The target was an ArsR family transcriptional regulator from Alphaproteobacteria.

Target sequence: MDESQVIGALSALSQETRLRMLRYLVKAGPAGAPAGEIGEAVGSSSSRNSFHLNALAQAGLITSQRQSRRIIYRVDFAKVGAMVGYLVQDCCGGNAQVLACCQPGCCDGEGGV

Starting antibody Fv, numbered sequentially along each chain: VH: QVQLVQSGAEVKKPGASVKVSCKASGYDFDESFMHWVRQAPGQGLEWIGKIFPEDDVIHFNQKFEDRATLTVDRSTSTVYMELSSLRSEDTAVYYCAKSFAQTLPYWGQGTTVTVSS VL: DIQMTQSPSSLSASVGDRVTITCRTSGNVYDPLAWYQQKPGKAPKLLIYNNYNLADAVPSRFSGSGSGTDYTLTISSLQPEDFATYYCQHGDYELLTFGGGTKVEIK

Predicted structure:
């Protein structure tokens, strides 16, 4: 990811509903989930659900795939990893105070190191 | 206006099965998880599992995974919970509950299931 | 799986007292925590959702707080109708878990 793409991804996650959607889809893993299930889990109305999912998809954080009569959304873990890598390597490598925050387990919900 | 109406009380012998129904109204049945929770006499709340009617995605508490079955009838907006191989420890009030945002704002009235020899 | 430990398991208090019930999780929870009130012979009733938001028609004497592993339900001035058992609850993509409950008795 270049800096512009990282800014876009961070902007997409700078909203409570979209952050909750990403967290839900991380837990769903490779199976993913359809829009209705995601919206119910995060407390989003059906009218706003597509708007939020499209914002995440346009930022490259999730993908969609038609499966029968449903669209299944999944996290693009490679893109999420690239965004995190940009923050840790580019920002933290240049600043000691930021590096002090980049210990394994700082953002632990996934069994950090 | 959300209403969850459960089937009546059941008396069963050990080894039998029970099937409890939960008829939903007042919301879009396909767009909410339905949960099942039980409460044995004098005990706390115990989550059994959930189903999303639109895609039939089901999750269970591991304790019940081998004995519980969740099904839906979309034409009647009804969820069914079946518990097999009943034992006296399964004596409880069984609730259905509609979720929203991973909380349970609406509950059925409860169905008493008594398992006795 | 996240385990939920409520304390105390029971308490007695007078009308007007400030009552505090705690719920401790076995690890950090990032999804919302909820609180329920249950009166004998009745289904549970949602009191607090999203950690601190009052559900509809819930009196303002109820409040929720906490983050990470430690969560608290507070009743600022206990009323006779608050005799009940209280449960915390957490849920995620896979599971939903209740705390063990706290029985509040009015002296």
């Amino acid at each position: 990811m270049d800096e512009s793409q990282v800014i876009g991804a961070l902007s997409a996650l700078s909203q409570e509903t979209r952050l909750r959607m990403l967290r839900y889809l991380v837990k769903a893993g490779p199976a993913g989930a359809p829009a209705g299930e995601i919206g119910e889990a995060v407390g989003s109305s059906s009218s706003r659900n597509s708007f939020h999912l499209n914002a995440l998809a346009q930022a490259g954080l999730i993908t969609s795939q038609r499966q029968s009569r449903r669209i299944i959304y999944r996290v693009d873990f490679a893109k999420v990893g690239a965004m995190v890598g940009y923050l840790v390597q580019d920002c933290c490598g240049g600043n000691a105070q930021v590096l002090a925050c980049c210990q394994p387990g700082c953002c632990d919900g996934e069994g950090g190191v | 206006q959300v209403q969850l109406v459960q089937s009546g009380a059941e008396v069963k012998k050990p080894g039998a099965s029970v099937k409890v129904s939960c008829k939903a109204s007042g919301y879009d049945f396909d767009e909410s998880f339905m949960h099942w929770v039980r409460q044995a006499p004098g005990q706390g709340l115990e989550w059994i599992g959930k189903i999303f009617p639109e895609d039939d995605v089901i999750h269970f508490n591991q304790k019940f995974e081998d004995r519980a079955t969740l099904t839906v009838d979309r034409s009647t907006s009804t969820v069914y919970m079946e518990l097999s191989s009943l034992r006296s420890e399964d004596t409880a009030v069984y609730y259905c509950a509609k979720s929203f945002a991973q909380t349970l704002p609406y509950w059925g009235q409860g169905t008493t299931v008594t398992v006795s020899s | 799986d996240i385990q939920m430990t409520q304390s105390p398991s029971s308490l007695s208090a007078s009308v007007g007292d400030r009552v505090t019930i705690t719920c401790r999780t076995s690890g950090n929870v990032y999804d919302p925590l909820a609180w329920y009130q249950q009166k004998p012979g009745k289904a549970p009733k949602l009191l607090i959702y999203n950690n601190y938001n009052l559900a509809d028609a819930v009196p303002s004497r109820f409040s929720g707080s906490g983050s990470g592993t430690d969560y608290t339900l507070t009743i600022s001035s206990l009323q006779p109708e608050d005799f009940a058992t209280y449960y915390c609850q957490h849920g995620d993509y896979e599971l939903l878990t209740f705390g063990g409950g706290t029985k509040v008795e009015i002296k």

Every structure and effect described here came from a computer prediction of the interface, not from measurement.

The first mutant carried heavy-chain A101D and P105D, and it scored above the starting design. In CDR-H3, Ala101 had made a backbone hydrogen bond with target Glu40. Asp101 kept it, added a salt bridge to target Arg20 and packed against target Val42 and Gly43, although light-chain Asn50 lost its own bond to that arginine. Position 105 made no steady target contact before or after, so the new charge pair was the likelier source of the gain. Both replacements entered the running best.

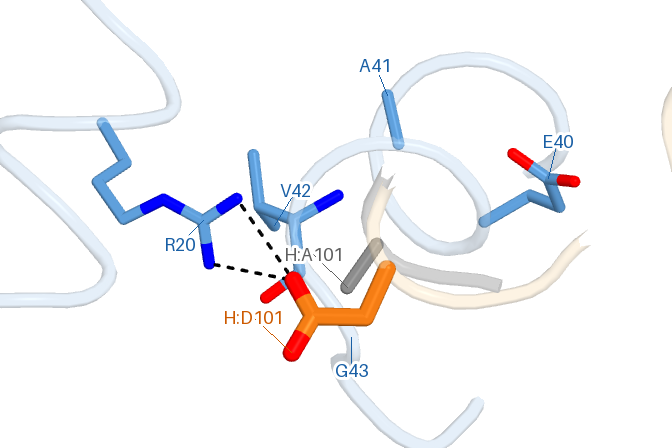
Heavy-chain A101D near target Arg20, Glu40 and Val42, with the old side chain gray, the new one orange and target residues blue. Here and below, any dashes link polar atoms that lie close in one sampled model; the discussion ignores those that don't recur across predictions.

Heavy-chain D55Y and V57I came next, and predicted binding was much weaker than for the running best. In CDR-H2, Asp55 had rested on target Pro34, close to the like charge of target Glu37, which Val57 only grazed. Removing that repulsion might have seemed helpful, but the mutant could not be placed reliably, leaving no new contacts to explain the loss.

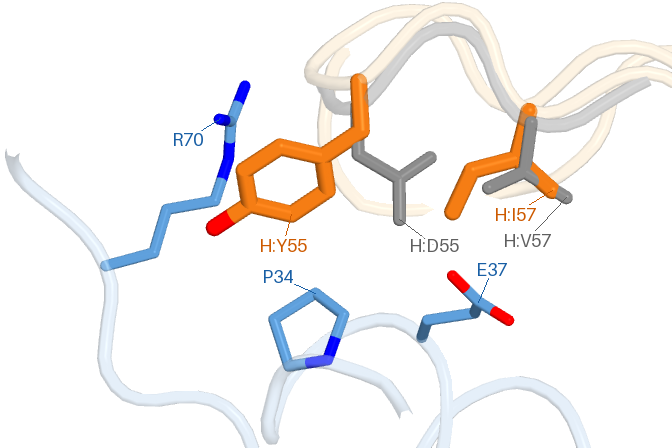
Heavy-chain D55Y and V57I, overlaid on the earlier pose beside target Pro34, Glu37 and Arg70.

Pairing heavy-chain F52R with V57N gave a mutant that scored far below the running best. Phe52 of CDR-H2 had lain across Gly36, Glu37 and Glu40 of a target helix. Arginine matched this acidic patch in charge, yet no dependable pose emerged, which hinted that a flat ring suited the surface better.

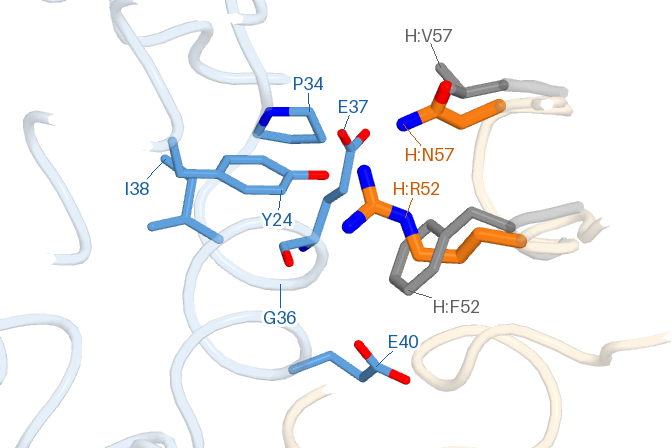
Heavy-chain F52R and V57N, overlaid on the earlier pose beside target Gly36, Glu37 and Glu40.

With heavy-chain V57K and D101I, predicted binding was far weaker, and the pose was uncertain. Isoleucine could not reproduce the salt bridge from heavy-chain Asp101 to target Arg20, a plausible cost. Heavy-chain Val57 had little contact to lose, but the two effects could not be separated.

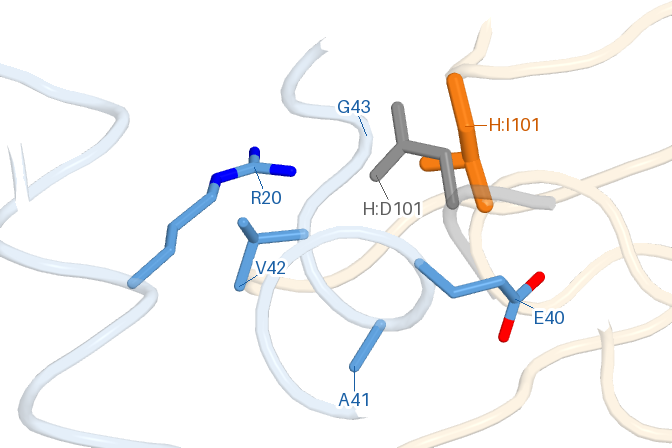
Heavy-chain D101I with target Arg20 and Glu40 through Gly43.

A mutant combining heavy-chain D55G and S99L with light-chain Y93R scored far below the running best. It gave up the heavy-chain serine that had hydrogen-bonded to target Glu40 and the CDR-L3 ring that had packed against target Tyr24, Lys27 and Ala28. Either loss, or added loop flexibility from glycine, could have mattered, and no trustworthy complex was available to distinguish them.

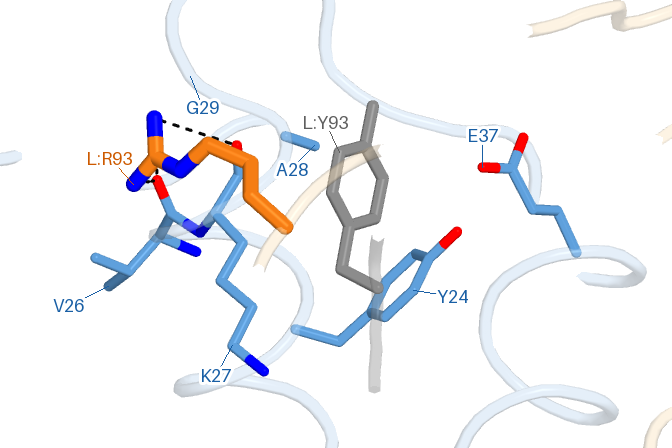
Light-chain Y93R with target Tyr24, Lys27 and Ala28.

Heavy-chain E31S, V57K and D101N together made predicted binding stronger. Where Val57 had only brushed target Glu37, the longer, positive Lys57 packed against it, formed a salt bridge with it and hydrogen-bonded to the backbone of target Gly32. Heavy-chain Asn101 exchanged the salt bridge with target Arg20 for a hydrogen bond and preserved its other contacts. Heavy-chain position 31 remained peripheral, though shedding a negative charge near an acidic helix may have helped.

All three replacements were carried into the running best. The same lysine had scored poorly alongside heavy-chain Ile101, which suggested that a polar partner for target Arg20 mattered, and that one replacement could mask the value of another.

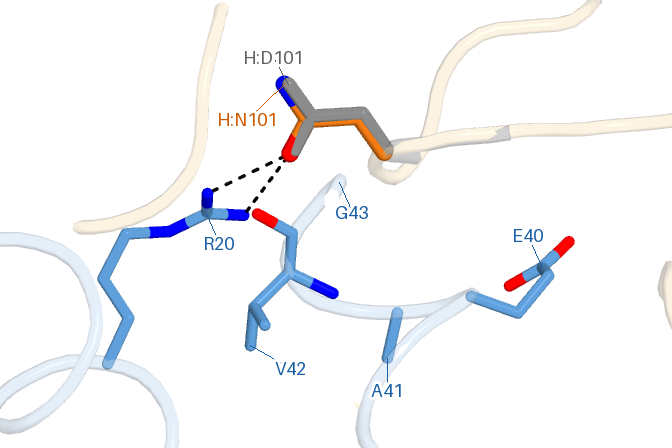
Heavy-chain D101N with target Arg20, Glu40, Val42 and Gly43.

The next mutant, heavy-chain D55F with light-chain Y93H and E94Y, scored far below the new running best. Heavy-chain Asp55 had packed against target Pro34 and Arg70, while light-chain Glu94 had scarcely reached target Lys27. The smaller histidine may have covered the target less well than light-chain Tyr93, but the pose was too uncertain to show this.

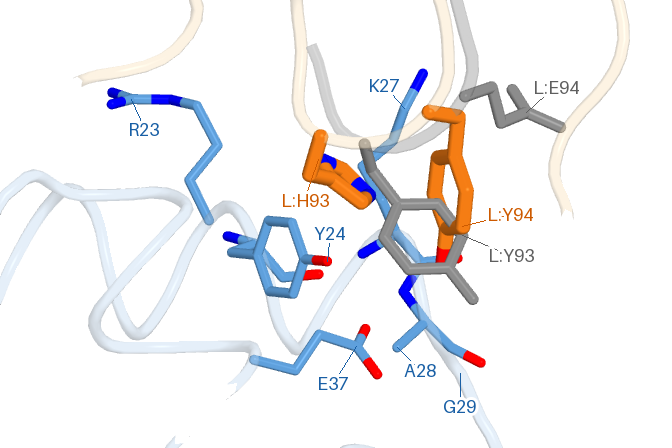
Light-chain Y93H and E94Y, superimposed on the earlier pose near target Tyr24, Lys27 and Ala28.

When heavy-chain S32Y and D55F were joined by light-chain P32N, predicted binding became much weaker. Heavy-chain Ser32 had only skimmed target Glu40, whereas light-chain Pro32 had leaned on target Arg20. No reliable pose resulted. Every mutant with an aromatic ring at heavy-chain position 55 had fared badly, perhaps through crowding, though always in company with other replacements.

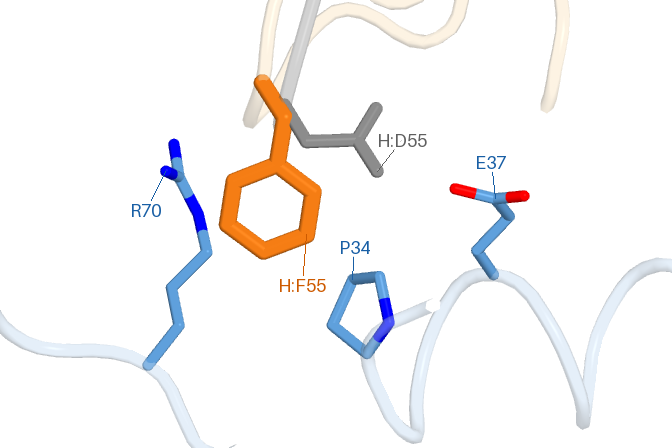
Heavy-chain D55F, superimposed on the earlier pose near target Pro34, Glu37 and Arg70.

Heavy-chain F33E with light-chain Y30F and D92A scored far below the running best and gave no convincing complex. Phe33 of CDR-H1 had packed against target Glu37 and Glu40, so a glutamate there probably faced repulsion as well as lost packing. Light-chain Tyr30 had rested on target Arg23, and light-chain Asp92 had by then only a marginal contact with target Lys27. Their share of the loss was unknown.

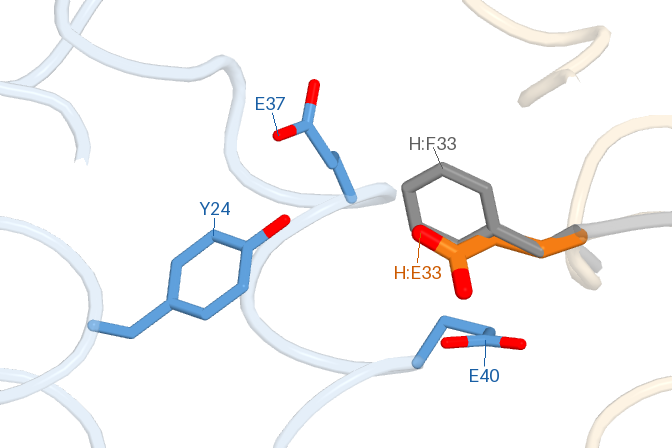
Heavy-chain F33E, placed on the earlier pose with target Tyr24, Glu37 and Glu40.

After heavy-chain S32I and F52Y, predicted binding was far weaker. Ile32 gained packing against target Glu40, and Tyr52 hydrogen-bonded to the backbone of target Glu37, but its ring no longer covered target Gly36 or Glu40. Heavy-chain Phe33 also lost its packing and hydrogen bond with target Glu40. New bonds appeared elsewhere, including a salt bridge from heavy-chain Asp55 to target Arg70, yet they apparently did not repay the disturbance to the two rings.

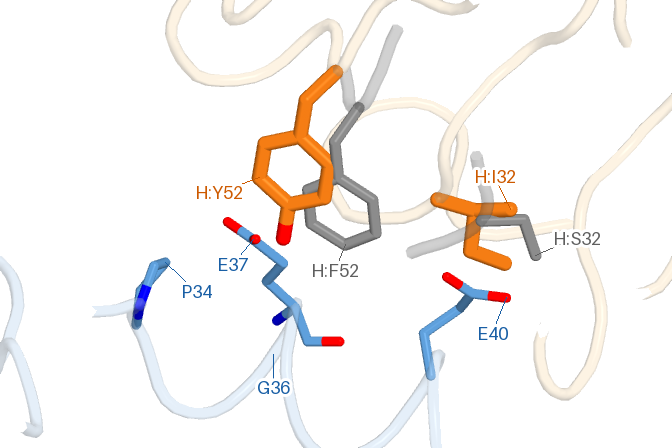
Heavy-chain F52Y and S32I with target Pro34, Gly36, Glu37 and Glu40.

The heavy-chain pair F33S and K57N scored far below the running best. Ser33 hardly reached target Glu40, where the ring had covered both it and Glu37. Asn57 still packed against target Glu37 and hydrogen-bonded to it, but lacked the salt bridge and the bond to target Gly32. Lost surface and lost charge pairing probably both contributed.

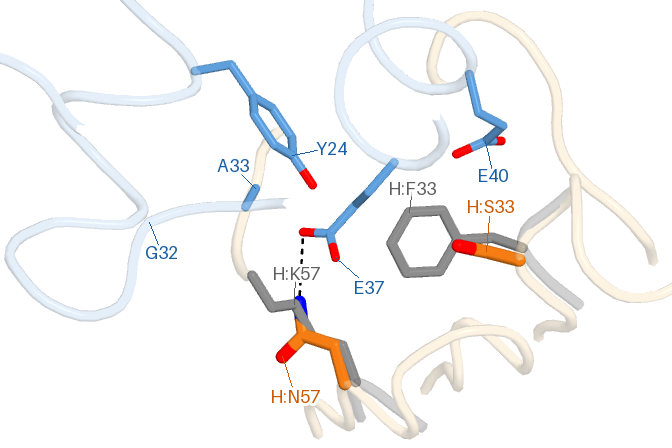
Heavy-chain K57N and F33S with target Gly32, Glu37 and Glu40.

For heavy-chain E54Q and D55E with light-chain Y30H, predicted binding was much weaker. Heavy-chain Glu54 had made a backbone hydrogen bond with target Arg70, its neighbor Asp55 had packed against the same residue, and light-chain Tyr30 had met target Arg23. These replacements were chemically mild, and without a credible pose the size of the drop went unexplained.

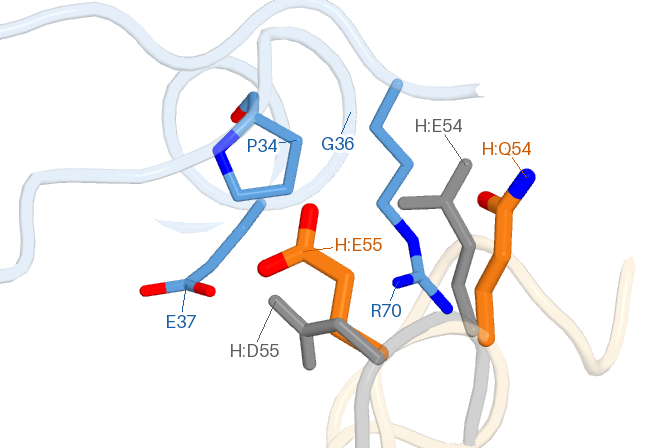
Heavy-chain D55E and E54Q, overlaid on the earlier pose near target Pro34, Glu37 and Arg70.

Heavy-chain S99K and N101S, together with light-chain D31K, scored far below the running best and left the pose unresolved. Light-chain Asp31 had formed a salt bridge with target Arg20, and heavy-chain Asn101 had hydrogen-bonded to it. Reversing one partner's charge and shortening the other probably left that arginine poorly matched. Lysine may also have been too long for the site where heavy-chain Ser99 met target Glu40.

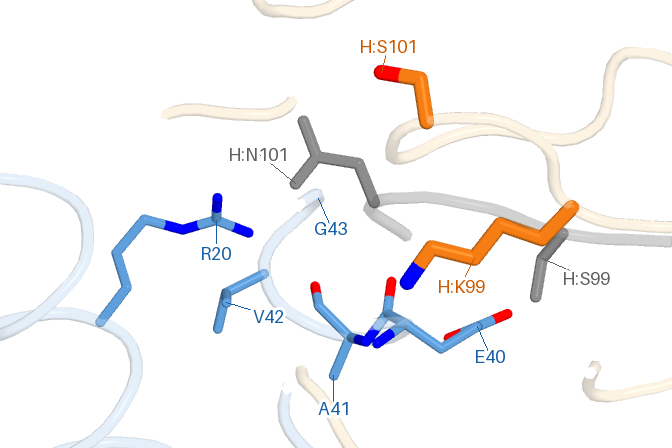
Heavy-chain N101S and S99K, placed on the earlier pose with target Arg20, Glu40 and Val42.

Light-chain Y30S, D92N and Y93K made predicted binding far weaker. The mutant had no dependable pose, but it lacked both tyrosines that had packed along the target helix from Arg23 to Ala28. It also added positive charge near target Arg23 and Lys27, a likely further penalty.

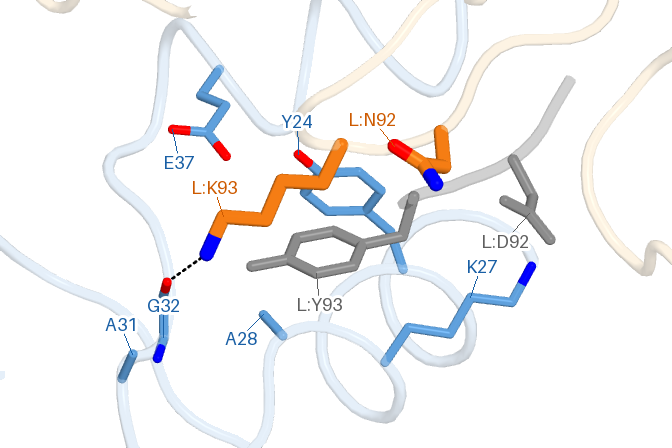
Light-chain Y93K and D92N with target Tyr24, Lys27 and Ala28.

A mutant bearing heavy-chain S32Y and K57V with light-chain E94Y scored far below the running best. Heavy-chain Tyr32 packed against target Glu40, and light-chain Tyr94 hydrogen-bonded to the backbone of target Lys27 and Ala28. However, heavy-chain Val57 gave up the lysine's bonds to target Glu37 and Gly32, the pose shifted, and contacts with target Arg70, Pro34 and Arg23 were lost. The added contacts seemed to be worth less than those that disappeared.

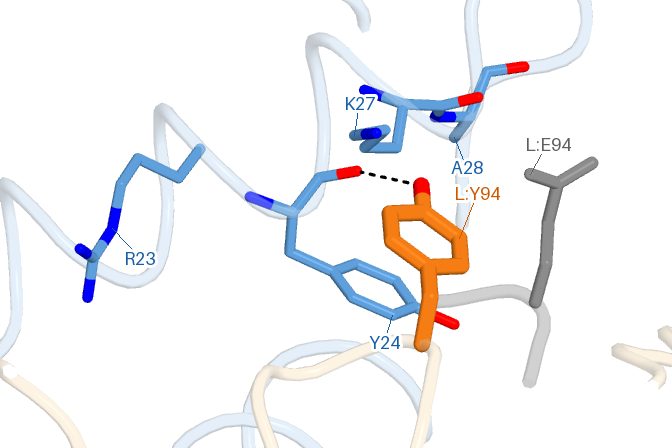
Light-chain E94Y with target Arg23, Tyr24, Lys27 and Ala28.

The best design overall was the sixth mutant, which differed from the start by heavy-chain E31S, V57K, A101N and P105D. Its predicted binding was far stronger than that of the starting design, and its interface was modelled with confidence.

Final sequence: VH: QVQLVQSGAEVKKPGASVKVSCKASGYDFDSSFMHWVRQAPGQGLEWIGKIFPEDDKIHFNQKFEDRATLTVDRSTSTVYMELSSLRSEDTAVYYCAKSFNQTLDYWGQGTTVTVSS VL: DIQMTQSPSSLSASVGDRVTITCRTSGNVYDPLAWYQQKPGKAPKLLIYNNYNLADAVPSRFSGSGSGTDYTLTISSLQPEDFATYYCQHGDYELLTFGGGTKVEIK

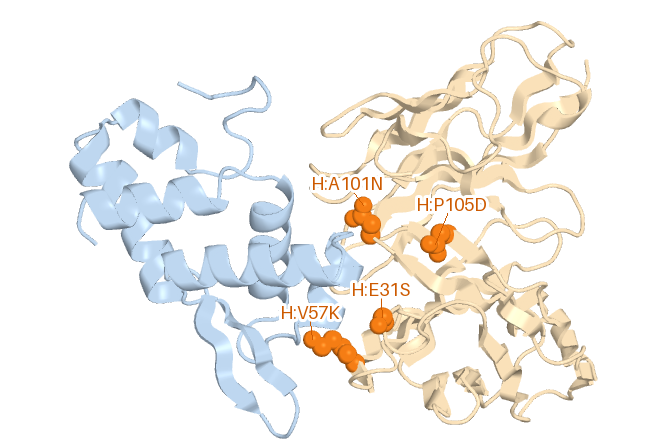
The whole final complex, with the target pale blue, the antibody pale orange and side chains that differ from the start as orange spheres.

Against the target's acidic helix around Glu37 and Glu40, the predictions favored phenylalanines at heavy-chain positions 33 and 52, a small hydrogen-bonding serine at 99 and a long, positive lysine at 57. Target Arg20 appeared best served by asparagine or aspartate at heavy-chain position 101, supported by light-chain Asp31 and Pro32. The favored designs also kept light-chain Tyr30 and Tyr93 against target Arg23 through Ala28, and heavy-chain Glu54 and Asp55 near target Arg70.

The predictions disfavored removing or altering those aromatic rings, replacing heavy-chain Asp55, introducing like charges opposite the target's charged patches, and adding bulk at heavy-chain position 32 or light-chain position 94. Because every mutant combined replacements, each of these preferences remained an inference about an individual position.